The target is a phage tail assembly chaperone-like domain-containing protein from Pseudomonas.

Target sequence: MRKYLALNDAREVIAHLIEGVHEIPSDAVLIDAERWYEVTQNIGYTWHFSDDRVLSKHPKIVPLEDPARFERERRDTELAAVIWLRERHRDQKEIGFGTALSDAQFEELLLYIQALRDWPQSPNFPDIEHRPLAPAWIANQTE

Starting binder sequence: DGDDSDDDRELRRRAIRRMRFLFRILEILFRIADSDDMYRLFRYLDEGTVRAIKRLYRRVSRALLDEIDFLGEIDEAIDAQ

Here is the predicted structure of the unmutated complex.
């Protein structure tokens, strides 16, 4: 079956079409299956199809309307994602069978949680370059 | 025999219907994958999670495309008889 790409005025791909399944616009471009697969298998890009039939992919850019709101939401999500580590450590201490986190790791966790709580009040908020940095060992933790 | 010809025609109709159905599912998957909402979601996730989601999308979309191509080959073989 023949495969097509629909393009906008900037020659960016806006639809993936197959003959016999879709109605093919007269300005749709015929393309080989391998390049059609490449476009469909690589998400998160804007694809451009030049007049000389060269495909290129470009990072997709979606402007944020309210950076402070998005940064607060991200902070809330991160706080929720690590709070279980604090609760687990407190439970393990109460039970007395030892803890998955060392005392040093638990101190780092508490400092990180506090930095997250204080982040929206920082004069650097919402600058992504000044986000509180998670302790590296957090990535190894599973619930 | 005419029974064999009727069975081949029915097999072809079923293959075409399955191929069209699978492609409608694939269209939905492509729309989600290319959406601005998917891009916004990727900003909130860690890079390892984003890579895992992209791998899953590639595996699912490839499997659907392979099935569509396979059904198309069956349809062409029947049509050539």
């Amino acid at each position: 079956m023949r495969k097509y790409l629909a393009l906008n005025d900037a020659r960016e791909v806006i639809a993936h079409l197959i003959e016999g399944v879709h109605e093919i616009p007269s300005d749709a471009v015929l393309i080989d299956a391998e390049r059609w697969y490449e476009v469909t298998q690589n998400i998160g890009y804007t694809w451009h199809f030049s007049d000389d039939r060269v495909l290129s992919k470009h990072p997709k850019i979606v402007p944020l309307e309210d950076p402070a709101r998005f940064e607060r939401e991200r902070r809330d999500t991160e706080l929720a994602a690590v709070i279980w580590l604090r609760e687990r450590h407190r439970d393990q201490k109460e039970i007395g069978f030892g803890t998955a986190l060392s005392d040093a790791q638990f101190e780092e966790l508490l400092l990180y949680i506090q930095a997250l709580r204080d982040w929206p009040q920082s004069p650097n908020f919402p600058d992504i370059e000044h986000r509180p940095l998670a302790p590296a060992w957090i990535a190894n933790q599973t619930e | 025999d005419g029974d064999d010809s009727d069975d081949d025609r029915e097999l072809r109709r079923r293959a075409i219907r399955r191929m069209r159905f699978l492609f409608r599912i694939l269209e939905i998957l492509f729309r989600i994958a290319d959406s601005d909402d998917m891009y916004r979601l990727f900003r909130y996730l860690d890079e390892g999670t984003v890579r895992a989601i992209k791998r899953l999308y590639r595996r699912v979309s490839r499997a659907l495309l392979d099935e569509i191509d396979f059904l198309g080959e069956i349809d062409e073989a029947i049509d050539a008889q």

Every structure and every statement about binding here comes from computation, not from experiment.

The starting binder serves as the template, and the first variant changes D to I at position 69 in helix 3, where the aspartate forms a salt bridge with target K3. The substitution is predicted to leave binding about the same. The isoleucine only grazes target M1, K3 and Y37, which suggests that the salt bridge is dispensable. The template keeps D69.

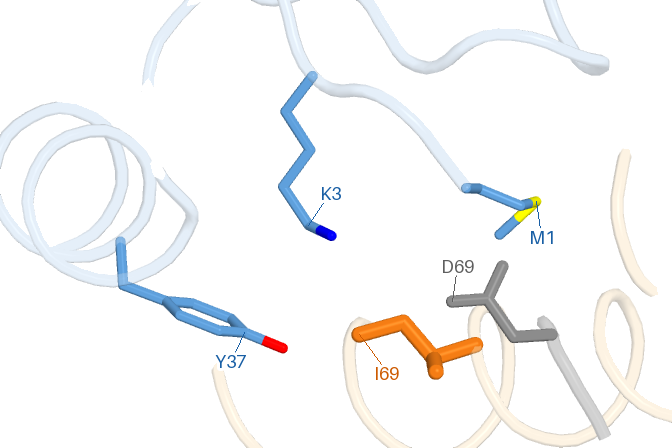
D to I at position 69, with the old side chain in gray, the new one in orange and target M1, K3 and Y37 in blue. Only one of the repeated predictions is pictured each time, with dashes for its possible hydrogen bonds; the text goes by what most predictions agree on, which may be fewer bonds.

In helix 1, F to N at position 30 replaces a ring that rests against target H16, W36 and T40. This variant is expected to be a weaker binder and is set aside. It cannot be placed reliably on the target, so its contacts are unknown, but a small polar amide probably cannot replace the ring's broad nonpolar surface.

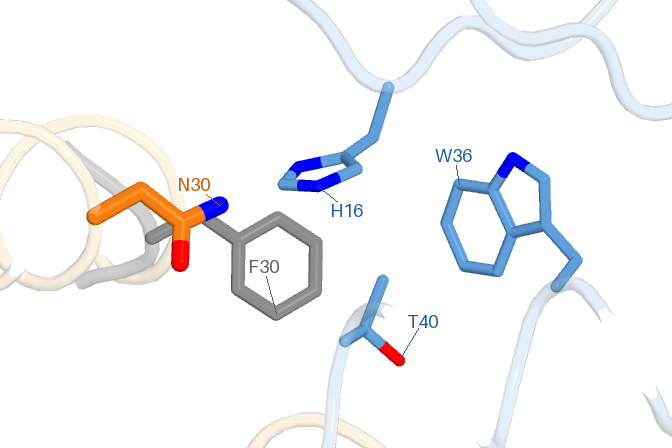
F to N at position 30, with the variant overlaid on the template's pose beside target H16, W36 and T40.

Binder D34, also in helix 1, hydrogen bonds through its backbone to target K60. Changing D to W at position 34 is predicted to impair binding, so the aspartate stays. No dependable bound arrangement emerges, and one possible reason is that the bulky indole does not fit where the backbone approaches the target so closely.

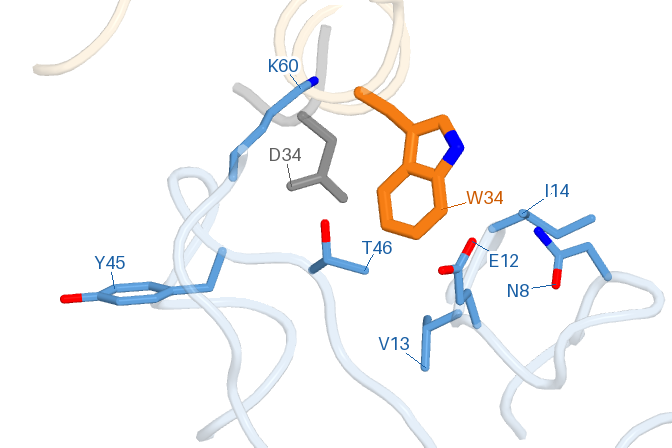
D to W at position 34, with target residues including I14, Y45, T46 and K60.

D to L at position 69 again replaces the salt bridge partner of target K3. Predicted binding is essentially unchanged, and the substitution is not kept. The leucine lies against target Y37 while several contacts elsewhere rearrange. With aspartate, isoleucine and leucine faring alike, this position appears tolerant.

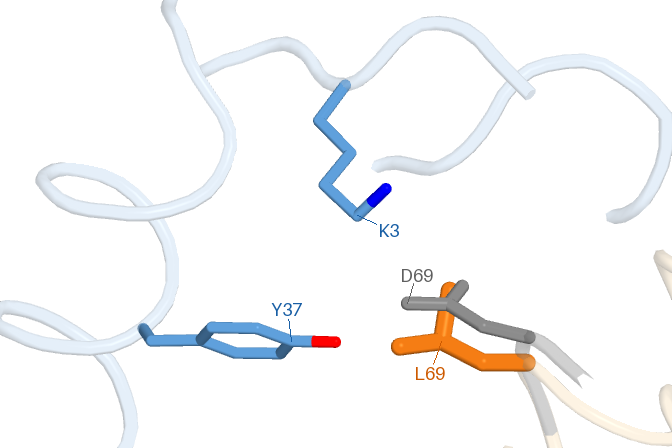
D to L at position 69, beside target K3 and Y37.

In helix 2, D to Q at position 36 alters a residue that pairs with the charge of target K60 and touches target V62. The substitution is predicted to weaken binding and is dropped. The variant's placement is uncertain, but a neutral amide cannot form the salt bridge, which may help hold this template in position.

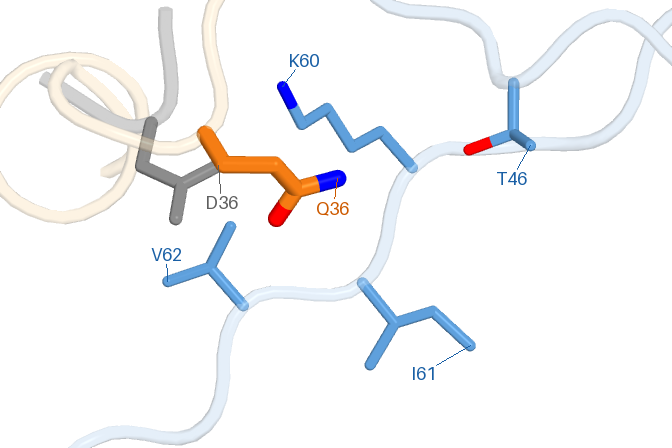
D to Q at position 36, with the variant overlaid on the template's pose near target T46, K60, I61 and V62.

One turn along helix 2, Y to Q at position 39 replaces a ring that leans on target K60. This variant is expected to be a much stronger binder and becomes the template. The glutamine sits against target G44 and V62, and binder R20, F23 and F30 gain contacts with target V21, W36 and I43, respectively. Some contacts disappear, including the salt bridge from binder D36 to target K60. The slimmer side chain may let the whole binder settle into a better fit, which would explain gains as far away as helix 1.

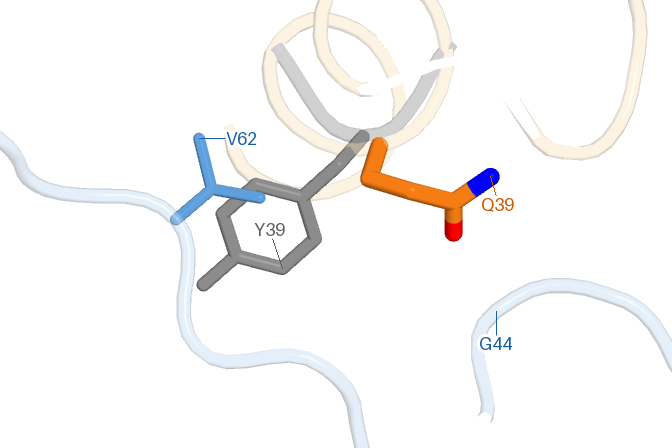
Y to Q at position 39, with the previous binder overlaid on the new pose beside target G44 and V62.

Binder Y57, in helix 3, hydrogen bonds to the backbone of target T40 and lies against target Q41 and I43. Changing Y to L at position 57 is predicted to impair binding severely, so the tyrosine is retained. The leucine scarcely reaches target I43, and binder F30 loses its contacts with target H16 and I43. Tyrosine's reach and hydroxyl probably anchor this region in a way that a shorter, purely nonpolar side chain cannot.

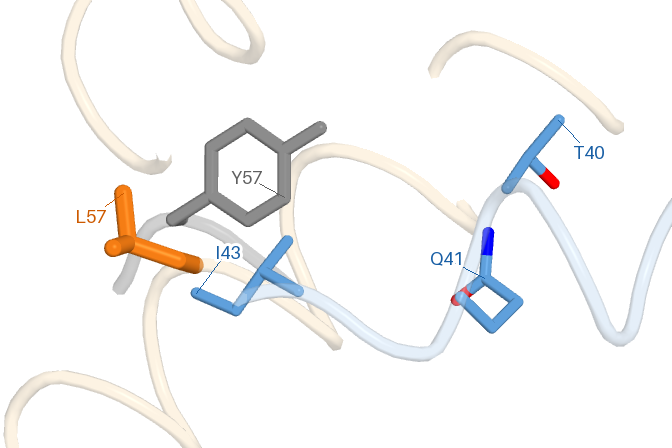
Y to L at position 57, beside target T40, Q41 and I43.

D to R at position 46 reverses a charge in the binder's loop, where the aspartate touches target T77, A81 and the similarly charged E78. No clear change in binding is predicted, and the template stands. The arginine forms a salt bridge with target E78, but binder E47 loses its links to target R74 and E78. Those losses may cancel the benefit of relieving the repulsion.

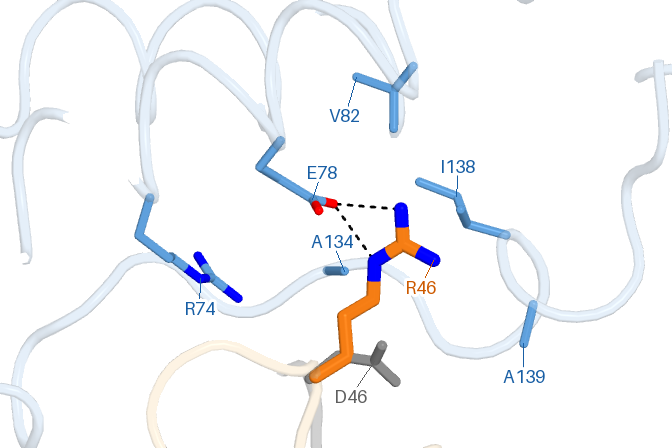
D to R at position 46, with the previous binder overlaid on the new pose near target R74, E78, V82 and A139.

D to P at position 36 replaces an aspartate that now contacts only target V62. The variant is expected to bind about as well as the template and is not adopted. The proline just brushes V62. Unlike the earlier glutamine substitution, this one has no salt bridge with target K60 to break, which may be why it is tolerated.

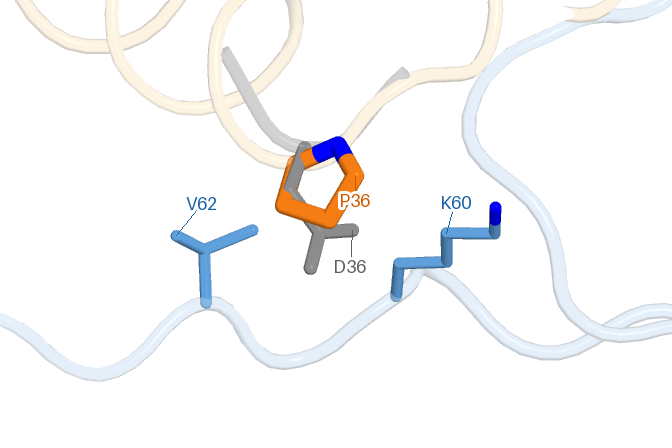
D to P at position 36, beside target K60 and V62.

In helix 1, L to W at position 26 changes a residue with no consistent target contact. The substitution is predicted to improve binding and joins Q39 in the template. The tryptophan lies against target H16 and T40, taking over the T40 contact from binder F30. Binder R20 and S61 gain hydrogen bonds to the target's V21 backbone and Q41, respectively, while binder E27 loses its bond to target H22. The large indole likely spans a gap that leucine leaves open.

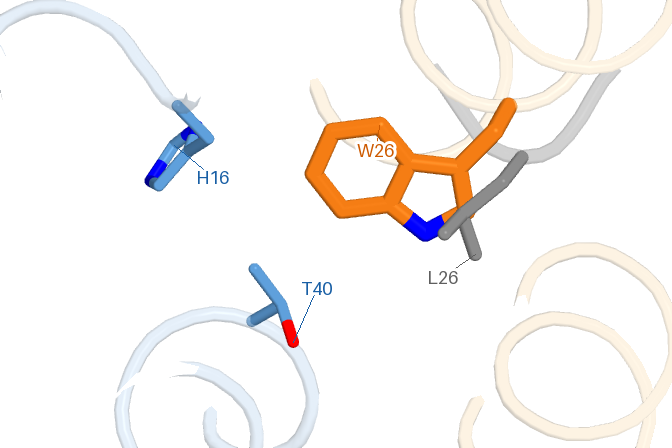
L to W at position 26, beside target H16 and T40.

Binder L65, in helix 3, nestles against target W36 and Y37. Changing L to A at position 65 is predicted to weaken binding greatly, and the leucine stays. The alanine still touches Y37 but not W36, and the hydrogen bond from binder S61 to target Q41 is lost. A methyl group seems too small to cover this aromatic patch.

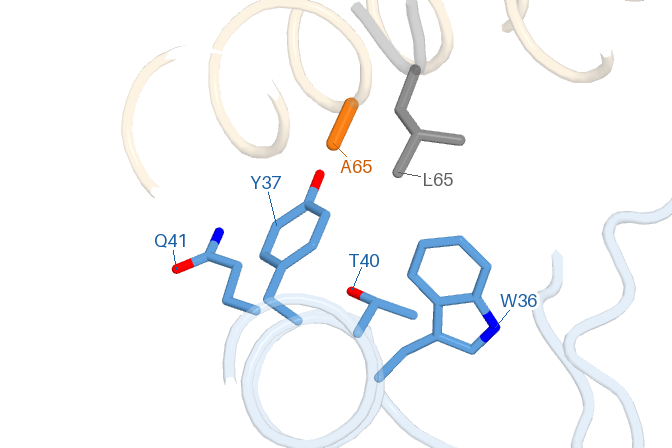
L to A at position 65, beside target W36, Y37, T40 and Q41.

Y to W at position 44 enlarges a helix 2 ring that contacts target F70. The variant is expected to be a weaker binder and is discarded. Yet the tryptophan touches target F70, E73, R74 and T77, and its backbone hydrogen bonds to R74. These contacts do not explain the result, and they show that touching more of the target need not improve a prediction.

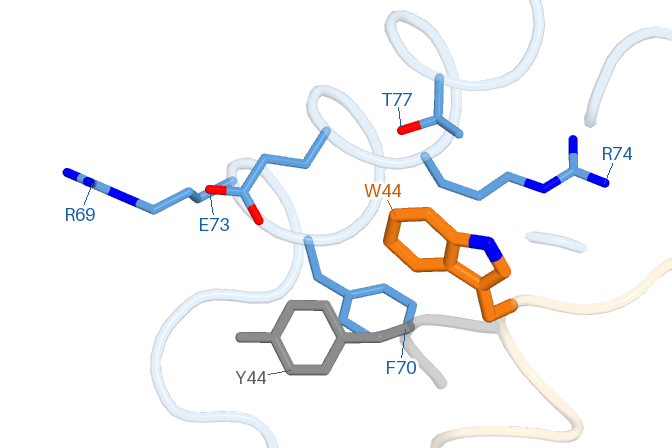
Y to W at position 44, beside target R69, F70, E73, R74 and T77.

Next door, R to Y at position 43 replaces an arginine resting on target L64. Predicted binding stays about level, so the arginine remains. The tyrosine keeps that contact and adds target I128, while binder R20 loses its hydrogen bond to the backbone of target V21. The gain and loss may offset each other.

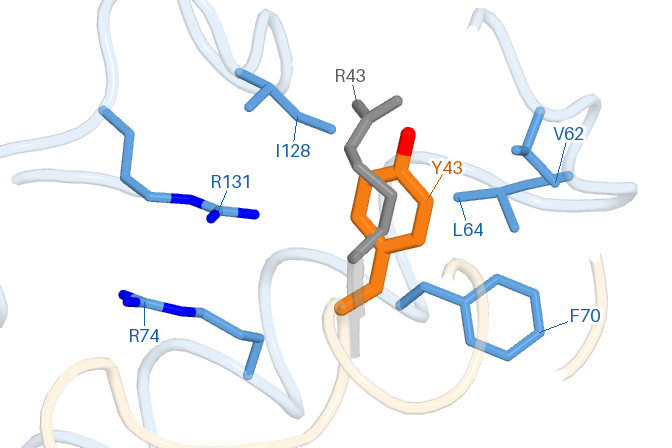
R to Y at position 43, with target residues including L64, F70, I128 and R131.

In helix 3, R to M at position 51 removes the charge from a side chain touching target A139. This is predicted to make little difference to binding and is not carried forward. Methionine touches the same alanine, suggesting that the contact needs only a stretch of nonpolar chain, which both residues supply.

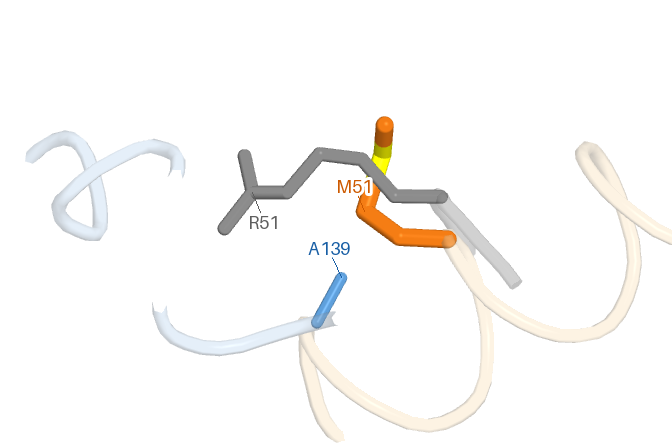
R to M at position 51, beside target A139.

F to N at position 30 is now tried with binder W26 and Q39 in place, where the phenylalanine contacts target H16 and I43. The substitution is predicted to impair binding, and F30 is kept. The asparagine hydrogen bonds to target N42 but gives up the ring's contacts, and binder F42 also parts from target I43. As in the starting design, a polar amide appears to be a poor exchange for nonpolar packing.

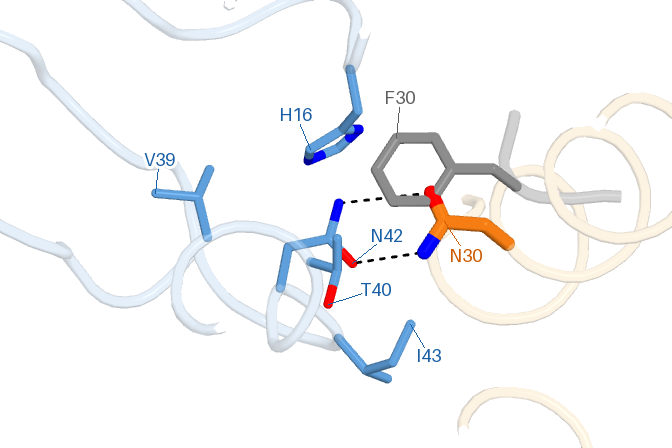
F to N at position 30, beside target H16, V39, T40, N42 and I43.

F to Y at position 23 adds a hydroxyl to a helix 1 ring set among target I18, V21, H22 and W36. Binding is expected to be much the same, and the template is unchanged. The tyrosine hydrogen bonds to the backbone of target H16 and keeps all the ring's partners except W36. The new bond may only repay that loss and the cost of taking the hydroxyl out of water.

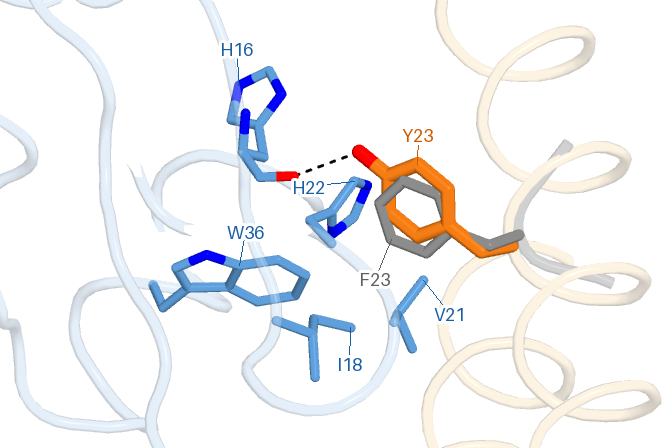
F to Y at position 23, among target H16, I18, V21, H22 and W36.

Binder E47, in helix 3, uses its backbone to hydrogen bond to target E78. Changing E to D at position 47 is predicted to neither strengthen nor weaken binding appreciably, so the glutamate stays. The aspartate keeps that bond and forms a salt bridge with target R74, but its charge also lies near target E78. Attraction and repulsion plausibly balance.

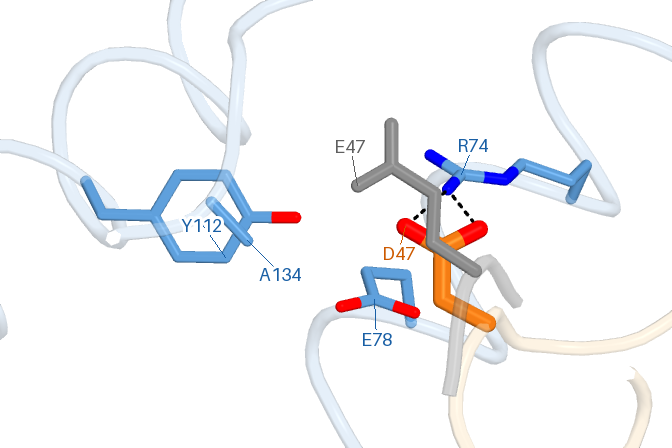
E to D at position 47, beside target R74, E78, Y112 and A134.

Farther along helix 3, D to S at position 66 replaces a residue that only skims target Y37. The variant is expected to bind comparably and is not taken up. Serine makes the same marginal contact, so neither side chain seems to contribute much.

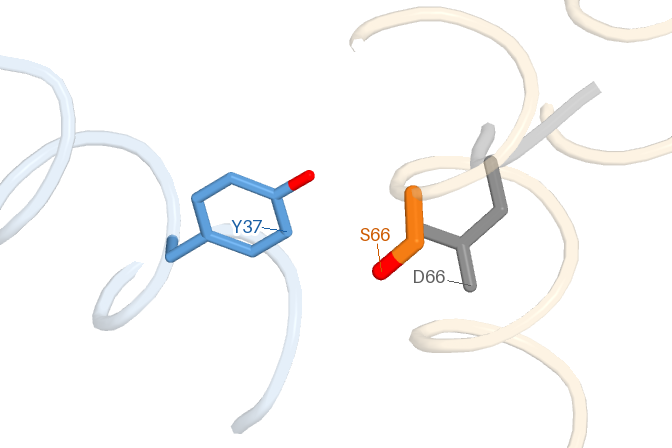
D to S at position 66, beside target Y37.

The best design overall carries Y to Q at position 39 and L to W at position 26, and it is expected to be a much stronger binder than the starting design.

Final binder sequence: DGDDSDDDRELRRRAIRRMRFLFRIWEILFRIADSDDMQRLFRYLDEGTVRAIKRLYRRVSRALLDEIDFLGEIDEAIDAQ

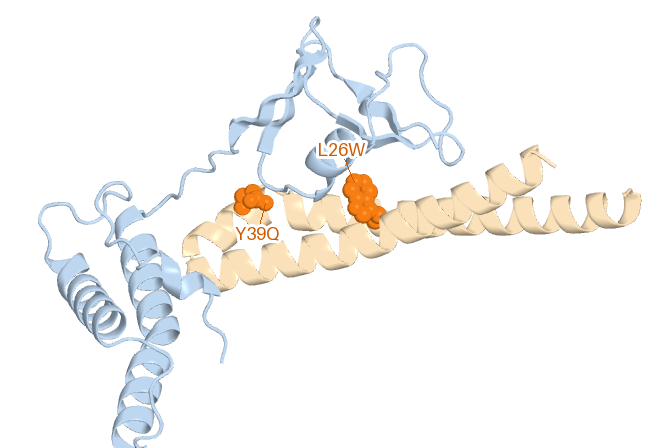
The whole final complex, with the target in pale blue, the binder in pale orange and the substituted side chains W26 and Q39 as orange spheres.

For this target, the predictions favor large nonpolar side chains over the surface formed by its H16, I18, V21, W36, Y37, T40 and I43. The binder's helix 1 supplies an aromatic ring at position 23, either F or Y, along with tryptophan at 26 and phenylalanine at 30. Its helix 3 adds tyrosine at 57, which both packs and hydrogen bonds to the target backbone, and leucine at 65 against the target's aromatic pair. In helix 2, the predictions strongly prefer glutamine to tyrosine at position 39, next to target G44 and V62.

The predictions disfavor smaller replacements at binder positions 30, 57 and 65, but also tryptophan at 34 or 44, so added bulk helps only in the right place. They favor keeping aspartate at 36 when it pairs with target K60. Binder positions 43, 46, 47, 51, 66 and 69 tolerate the substitutions tried without a clear gain, even when a new salt bridge forms. Predicted binding appears to depend most on side chains whose size and shape fit the target's nonpolar surface.